Interviewer: The target is the DNA endonuclease SmrA from Shewanella.

Target sequence: MVGVKPLTGSEQVRPAHNSEISASQLARNKAAQLADVLLLLTTDINLINAVEPEEVISVCRDGVQAPVFKQLSAGKYEFLSELDLHALKIRQAREALYHYIEDRYEKGERCVLIIHGKGFKSKPINALIKSFVVNWLTHLDKVLAFHSAKREHGGTGALYVMLSKSENKRTESREQNHKGSGFR

Starting minibinder: MTEAEKALEELLEARKYMKKIRVRPYDENGNIVGESNFSSDRTFSMLAYYFVRFLDALEEEAKQ

A model of the two together, with the target as the first chain:
Amino acid sequence: MVGVKPLTGSEQVRPAHNSEISASQLARNKAAQLADVLLLLTTDINLINAVEPEEVISVCRDGVQAPVFKQLSAGKYEFLSELDLHALKIRQAREALYHYIEDRYEKGERCVLIIHGKGFKSKPINALIKSFVVNWLTHLDKVLAFHSAKREHGGTGALYVMLSKSENKRTESREQNHKGSGFR
Amino acid sequence: MTEAEKALEELLEARKYMKKIRVRPYDENGNIVGESNFSSDRTFSMLAYYFVRFLDALEEEAKQ
């Protein structure tokens, strides 16, 4: 009858045969998830649009209202943390950026500061890390908008980044509002 | 150097660089008040990636 599973699904029956080592399977699942994300975040310079060291970056996803983006660009949103990428190799910066954005999103932060440097002397192109960071941020679905920082926060060597609201925080807030003593 | 040895060096370097990543929290006046690292779950996810690459390289080396 119709209960036959798809042939391609048979690999999922790859057993918890290593059941004694379920930690090994968890690690493989996490590694595969991360690998998929890192494929979206290219380190191939030929696949990105290079930017200039002093270029002002201004990117906003659909659905972000203009007054909100103006506040972000003017440095009016508080940010509770910053990440400094300038001392990292590109592959390290990629991983650090992804993990930082995920971590801050989970903590409910709405605005963060990313310091990437201007890269006047970077090779093979100027603004190497900056160019990659701009590209990577457009591929991270939790990033709603970003804009070059004000001079006191790094200028064109840094970005204000706006994050979507965490689902964990939304759920906790609704439960508290509903009852005040909520589920535990 | 073998592929497994290269993968091991990458794993060890990842561990070192993860300790260098600093989130600098700010207070209400805009002053940096400390540094923090990623959560344990984030650290596990990053480390798992390198562990899997190392284990795969060992498996391939064993087939030679």

All structures and changes in binding here are predicted, not measured.

The first mutant is P25F/M46I. The binder's strand residue Pro25 grazes the target's Leu80 and Ser81, and its helical Met46 rests on His99. What would you expect for binding?

Designer: Probably stronger, so this becomes the current lead. Phe25 packs against the target's Ser81 and Arg104, while Ile46 keeps His99. Phenylalanine offers more surface and suits a strand better than proline, though either change could be responsible.

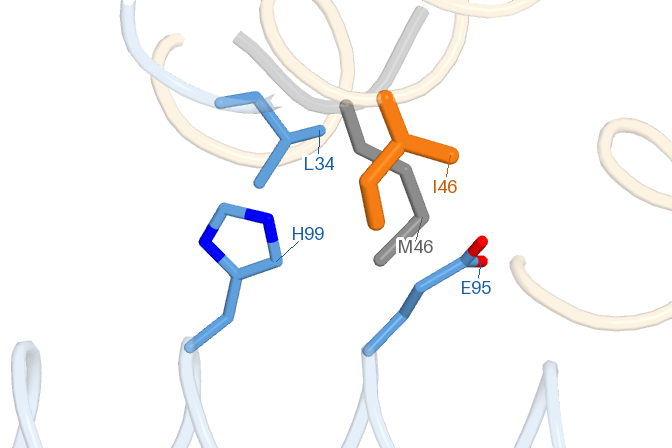
M46I near the target's Leu34, Glu95 and His99, with the old side chain gray, the new one orange and target residues blue. Here and below, any dashes link polar atoms that lie close in one sampled model; some don't hold up in repeat predictions, and the text doesn't count them.

Interviewer: In the binder's second helix, Arg42 touches the target's His99 and forms salt bridges with Asp103 and Glu106; Phe54 has no steady contact. Does R42A/F54W compromise binding?

Designer: No, predicted binding strengthens, and both changes stay. Ala42 keeps only His99, Trp54 makes no steady contact, and the binder's Ser45 gains a hydrogen bond to His99. Removing arginine may let the helix settle closer, but tryptophan could contribute indirectly.

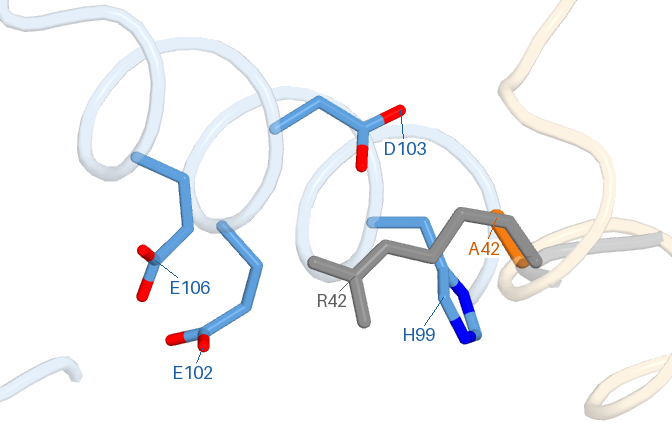
R42A beside the target's His99, Glu102, Asp103 and Glu106.

Interviewer: The binder's strand residue Arg24 holds the target's Glu82 through backbone pairing and a salt bridge, while helical Leu55 brushes Arg28. Is R24Y/L55V beneficial, detrimental or neutral?

Designer: Strongly detrimental in the prediction, with no reliable bound arrangement. Losing the charge opposite Glu82 is a plausible cause, though this pair cannot establish it.

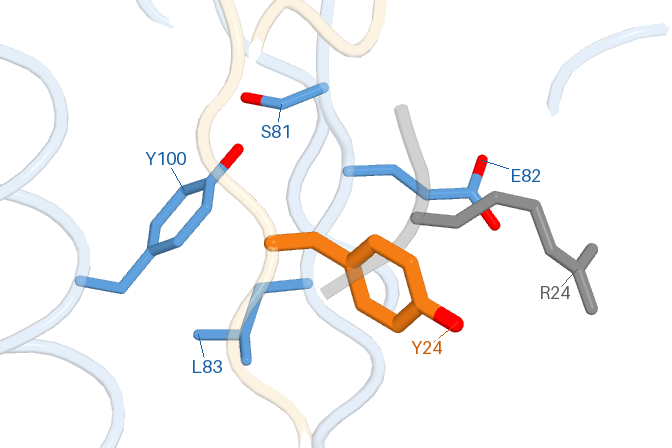
R24Y overlaid on the lead's pose, near the target's Ser81, Glu82 and Leu83.

Interviewer: The binder's loop residue Glu28 skims the target's Glu78, and helical Ala48 sits against Ala27. Is E28L/A48Q an improvement?

Designer: No, a large predicted step backward, leaving the binder's placement uncertain. Glutamine may be too long for the spot where two helices meet, though the loop change could also matter.

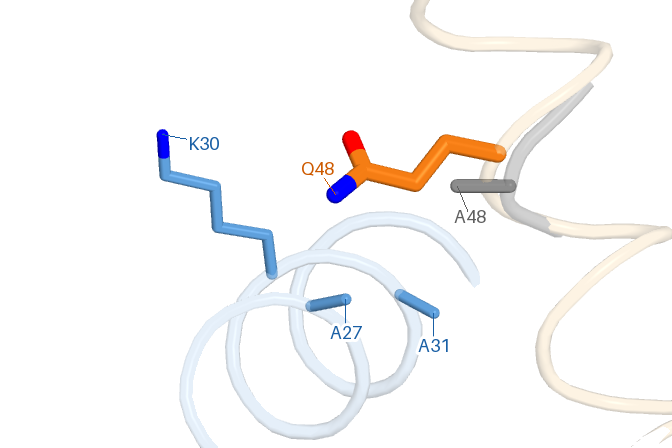
A48Q beside the target's Ala27, Lys30 and Ala31.

Interviewer: On the binder's second helix, Phe44 lies against the target's Leu26, Ala27 and Lys30, and Glu59 pairs with Arg28. Would F44Y/E59M bind any differently?

Designer: Yes, much more weakly, the prediction says, and no dependable complex emerges. The added hydroxyl may suit that largely nonpolar patch poorly, and methionine cannot form a salt bridge. Either could hurt.

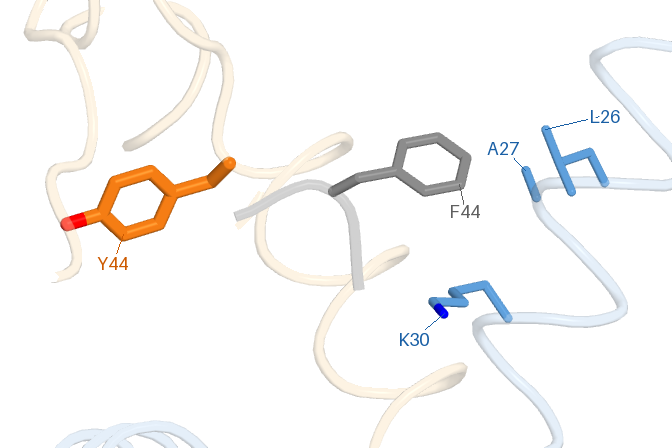
F44Y overlaid on the lead's pose, beside the target's Leu26, Ala27 and Lys30.

Interviewer: The binder's Ile46 packs against the target's Glu95 and His99. What happens with I46F?

Designer: Binding probably deteriorates sharply, and the pose becomes uncertain. Methionine and isoleucine both fit, so I infer that a broad, rigid ring crowds this space.

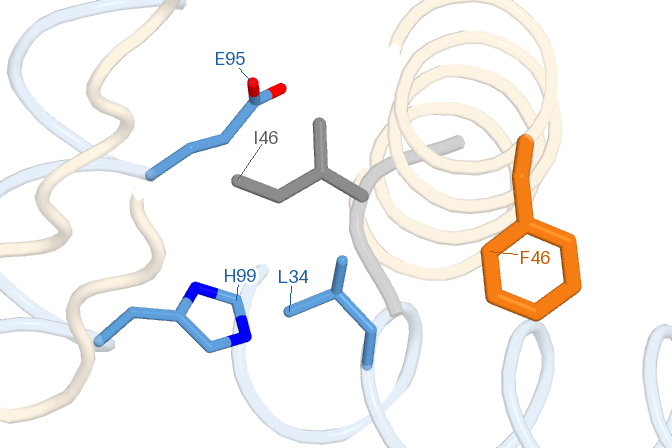
I46F overlaid on the lead's pose, near the target's Leu34, Glu95 and His99.

Interviewer: The binder's loop residue Ser39 hydrogen-bonds to the target's Asp103, and helical Tyr49 covers Ala31, Leu34, Ala35 and Leu38. What do you expect from S39A/Y49A?

Designer: Probably far weaker binding, with no convincing placement. The pair removes a hydrogen-bonding hydroxyl and a large ring covering a hydrophobic patch; I can't divide the blame.

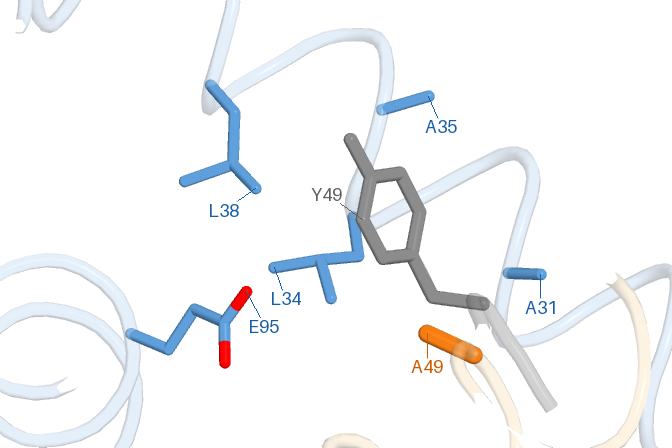
Y49A facing the target's Ala31, Leu34, Ala35 and Leu38.

Interviewer: Asn37, in a binder loop, has no steady target contact. Does N37G compromise binding?

Designer: No, it greatly strengthens predicted binding and joins the current lead. The contacts don't explain this: Gly37 makes no steady ones, and the binder's Phe38 even loses the target's Tyr100. Glycine may allow a more comfortable loop shape.

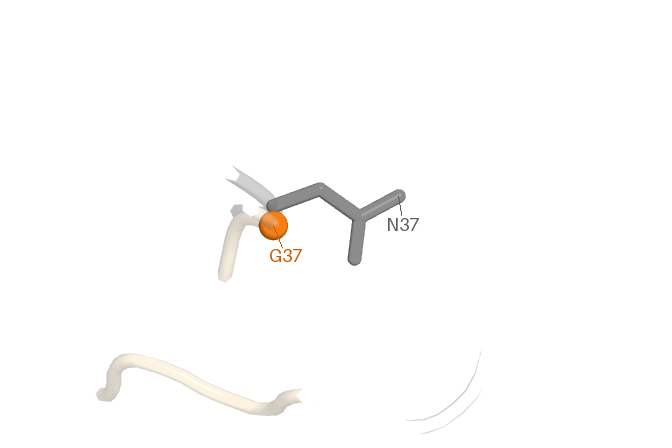
N37G, with no target residue close enough to draw.

Interviewer: The binder's Glu28 now lightly touches the target's Glu78 and His178. Which label fits E28V: beneficial, detrimental or neutral?

Designer: Neutral, as modelled, so it is not kept. Val28 packs on Glu78 to no evident advantage. Tolerating a hydrophobic residue here casts more suspicion on A48Q in the earlier pair.

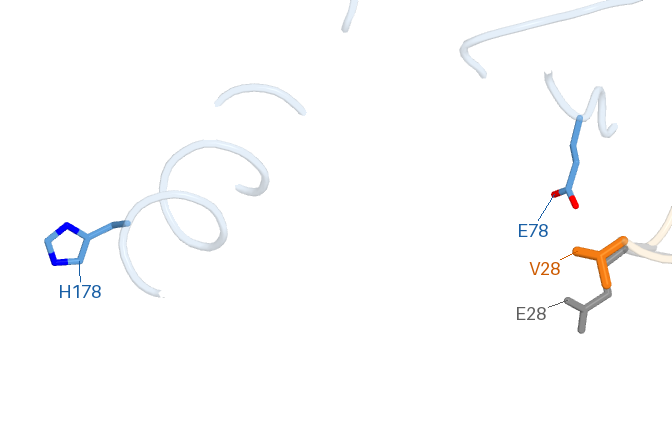
E28V near the target's Glu78 and His178.

Interviewer: The binder's Ser39 bonds to the target's Asp103 through backbone and side chain, and Ala42 touches His99. Does S39A/A42V improve on the current lead?

Designer: No, it is a major predicted setback. The Asp103 bonds vanish, both new residues touch the target's Arg184, and the binder's Phe38 loses His99. Both S39A mutants fare badly, suggesting the hydroxyl matters, though neither isolates it.

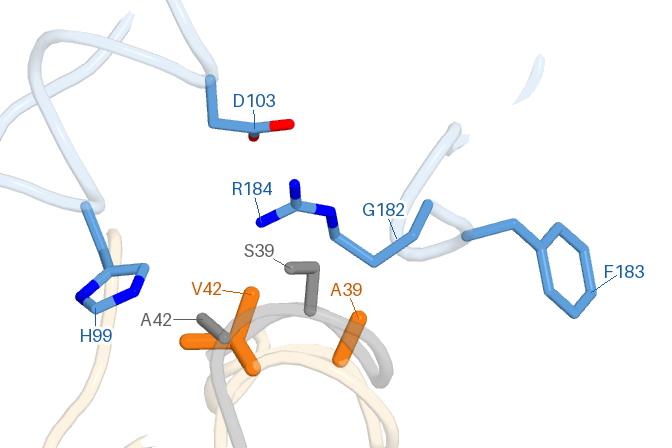
S39A/A42V near the target's His99, Asp103 and Arg184.

Interviewer: The binder's loop residue Asn29 has no lasting target contact. Would N29Y make a difference?

Designer: Essentially none to predicted binding, so the current lead stands. Tyr29 finds no steady partner either, so its extra surface presumably goes unused.

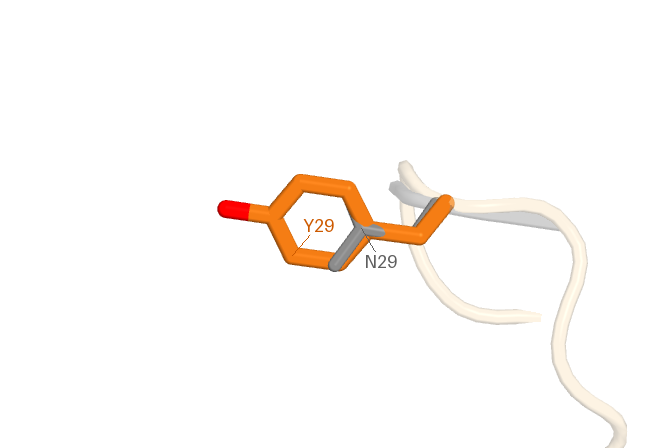
N29Y, with no target residue within drawing range.

Interviewer: The binder's Arg24 still pairs with the target's Glu82. What happens with R24Y alone?

Designer: Binding probably deteriorates severely, with no trustworthy pose. This change is therefore damaging without L55V. A neutral, bulky ring likely cannot replace a flexible positive side chain opposite glutamate.

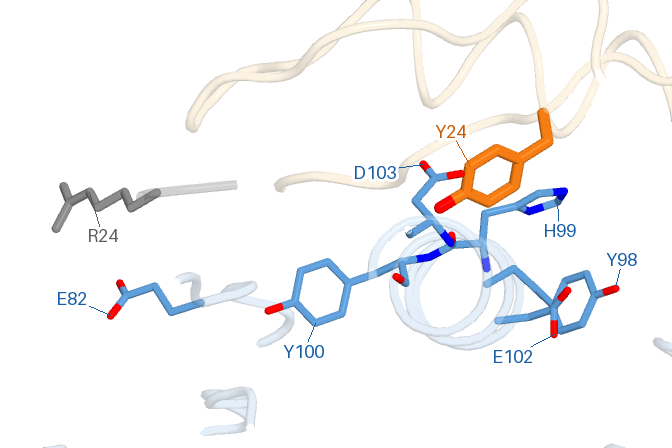
R24Y overlaid on the lead's pose, with the target's Glu82, His99 and Tyr100 among the residues drawn.

Interviewer: R24N/F25I changes that same arginine and the binder's Phe25, which lies against the target's Ser81 and Arg104. What do you expect?

Designer: Probably weaker binding, so neither stays. Asn24 preserves the backbone pairing and hydrogen-bonds to Glu82, but loses the salt bridge. Ile25 only grazes the target. Lost charge and looser packing may both count.

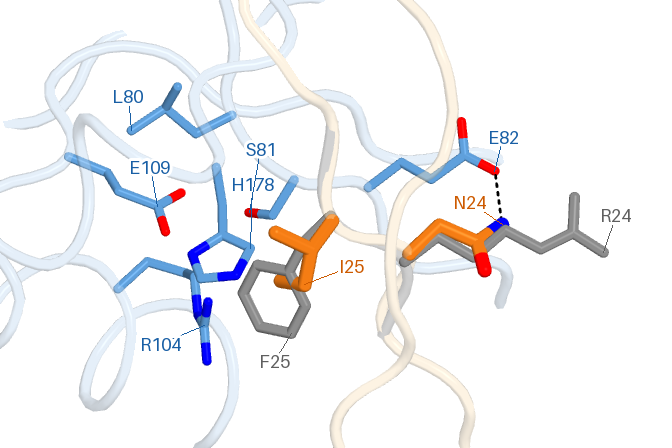
R24N/F25I near the target's Leu80, Ser81, Glu82 and Arg104.

Interviewer: The binder's loop residue Asp27 makes a backbone hydrogen bond to the target's His178, and helical Asp41 just reaches Lys30. Does D27N/D41E compromise binding?

Designer: No, predicted binding stays level, and the current lead remains. The longer Glu41 forms a salt bridge with Lys30, while Asn27 loses His178. These may cancel, or both may matter little.

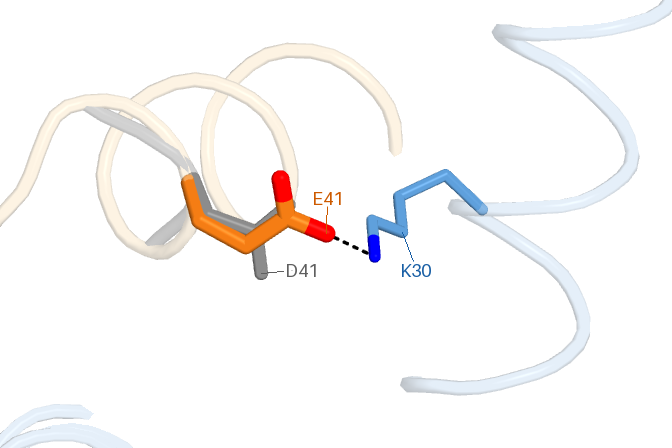
D41E beside the target's Lys30.

Interviewer: Tyr17, in the binder's first helix, packs on the target's Gln92 and Glu95 and hydrogen-bonds to the latter. Phe25 still meets Ser81 and Arg104. How would you label Y17A/F25I?

Designer: Heavily detrimental, by prediction. Ala17 retains only Gln92, the binder's Glu13 loses its hydrogen bond to that residue, and Ile25 again makes scant contact. Stripping rings from two separate sites probably loosens both.

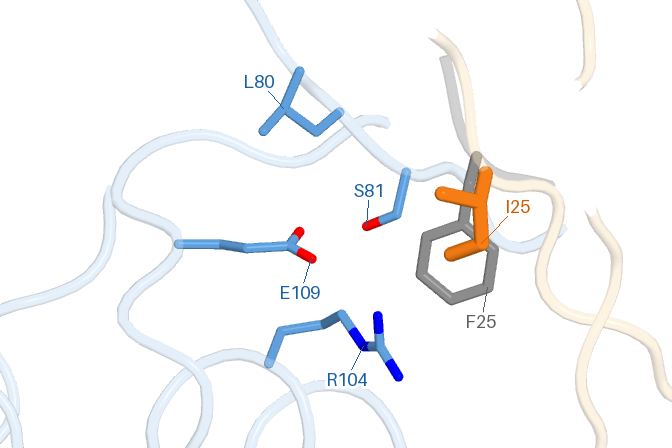
F25I near the target's Leu80, Ser81, Arg104 and Glu109.

Interviewer: In the binder's loops, Ile21 touches the target's Leu88, and Phe38 touches Ala96 and His99. Is I21T/F38I an improvement?

Designer: No, a predicted step backward. Neither new residue holds a steady contact, although the binder's Arg22 gains backbone pairing with the target's Asp84. Threonine may be too polar for Leu88, and isoleucine poorly shaped to reach Ala96.

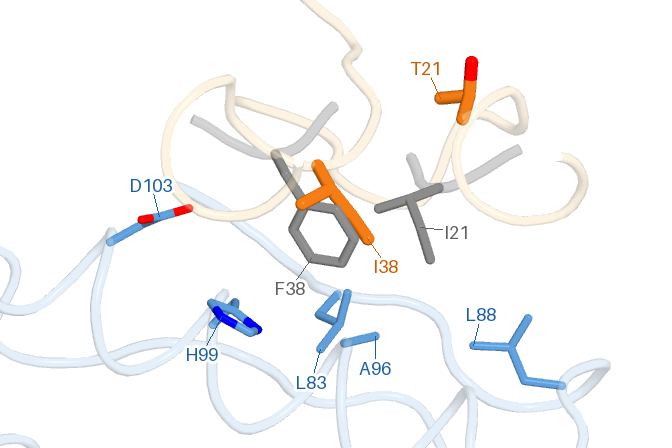
I21T/F38I near the target's Leu88, Ala96 and His99.

Interviewer: I21V/F38L/A48S changes those same loop residues, plus the binder's Ala48 against the target's Ala27. Would it bind differently?

Designer: Yes, more strongly in the prediction, and all three stay. Val21 keeps Leu88, Leu38 keeps Ala96 but not His99, and little Ser48 still fits against Ala27. The Arg22 pairing with Asp84 reappears, this time with hydrophobic contacts surviving in both loops. That may explain the gain, but no single change can take credit.

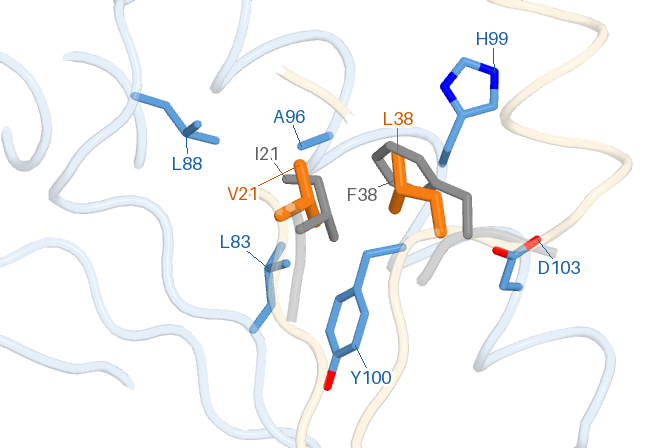
I21V/F38L near the target's Leu88, Ala96, His99 and Tyr100.

Interviewer: Which design comes out best overall?

Designer: That last one, carrying I21V/P25F/N37G/F38L/R42A/M46I/A48S/F54W. It is predicted to bind far better than the start, with a confidently modelled interface.

Final sequence: MTEAEKALEELLEARKYMKKVRVRFYDENGNIVGESGLSSDATFSILSYYFVRWLDALEEEAKQ

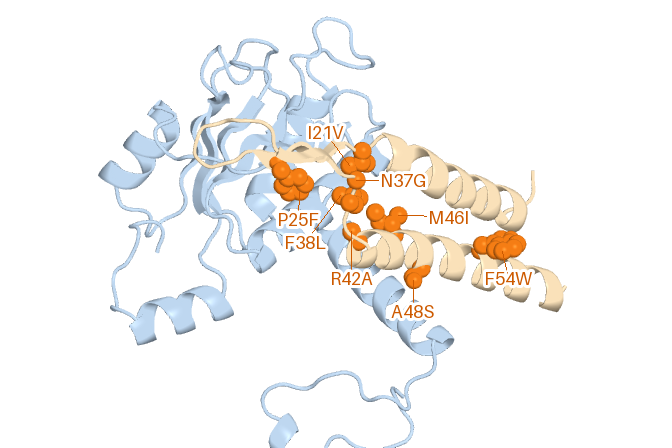
The final complex, with the target pale blue, the binder pale orange and side chains that differ from the start as orange spheres.

Interviewer: What does this target want from a binder?

Designer: The predictions favor a strand whose residues 22, 24 and 26 pair with the backbone of the target's Asp84, Glu82 and Leu80, with positive Arg24 facing Glu82 and aromatic Phe25 against Arg104.

On the binder's second helix, they favor Phe44 and Tyr49 covering the target's helix from Leu26 to Leu38, a medium aliphatic residue at 46, and small residues at 42 and 48. The binder's Tyr17, Ser39 and Ser45 supply hydrogen bonds to the target's Glu95, Asp103 and His99, respectively. The binder's loops do best with glycine at 37 and modest hydrophobic residues at 21 and 38.

The clearest things to avoid are tyrosine at 24 and phenylalanine at 46. Paired changes also argue against lengthening residue 48 or cutting Tyr17, Ser39 or Tyr49 down to alanine.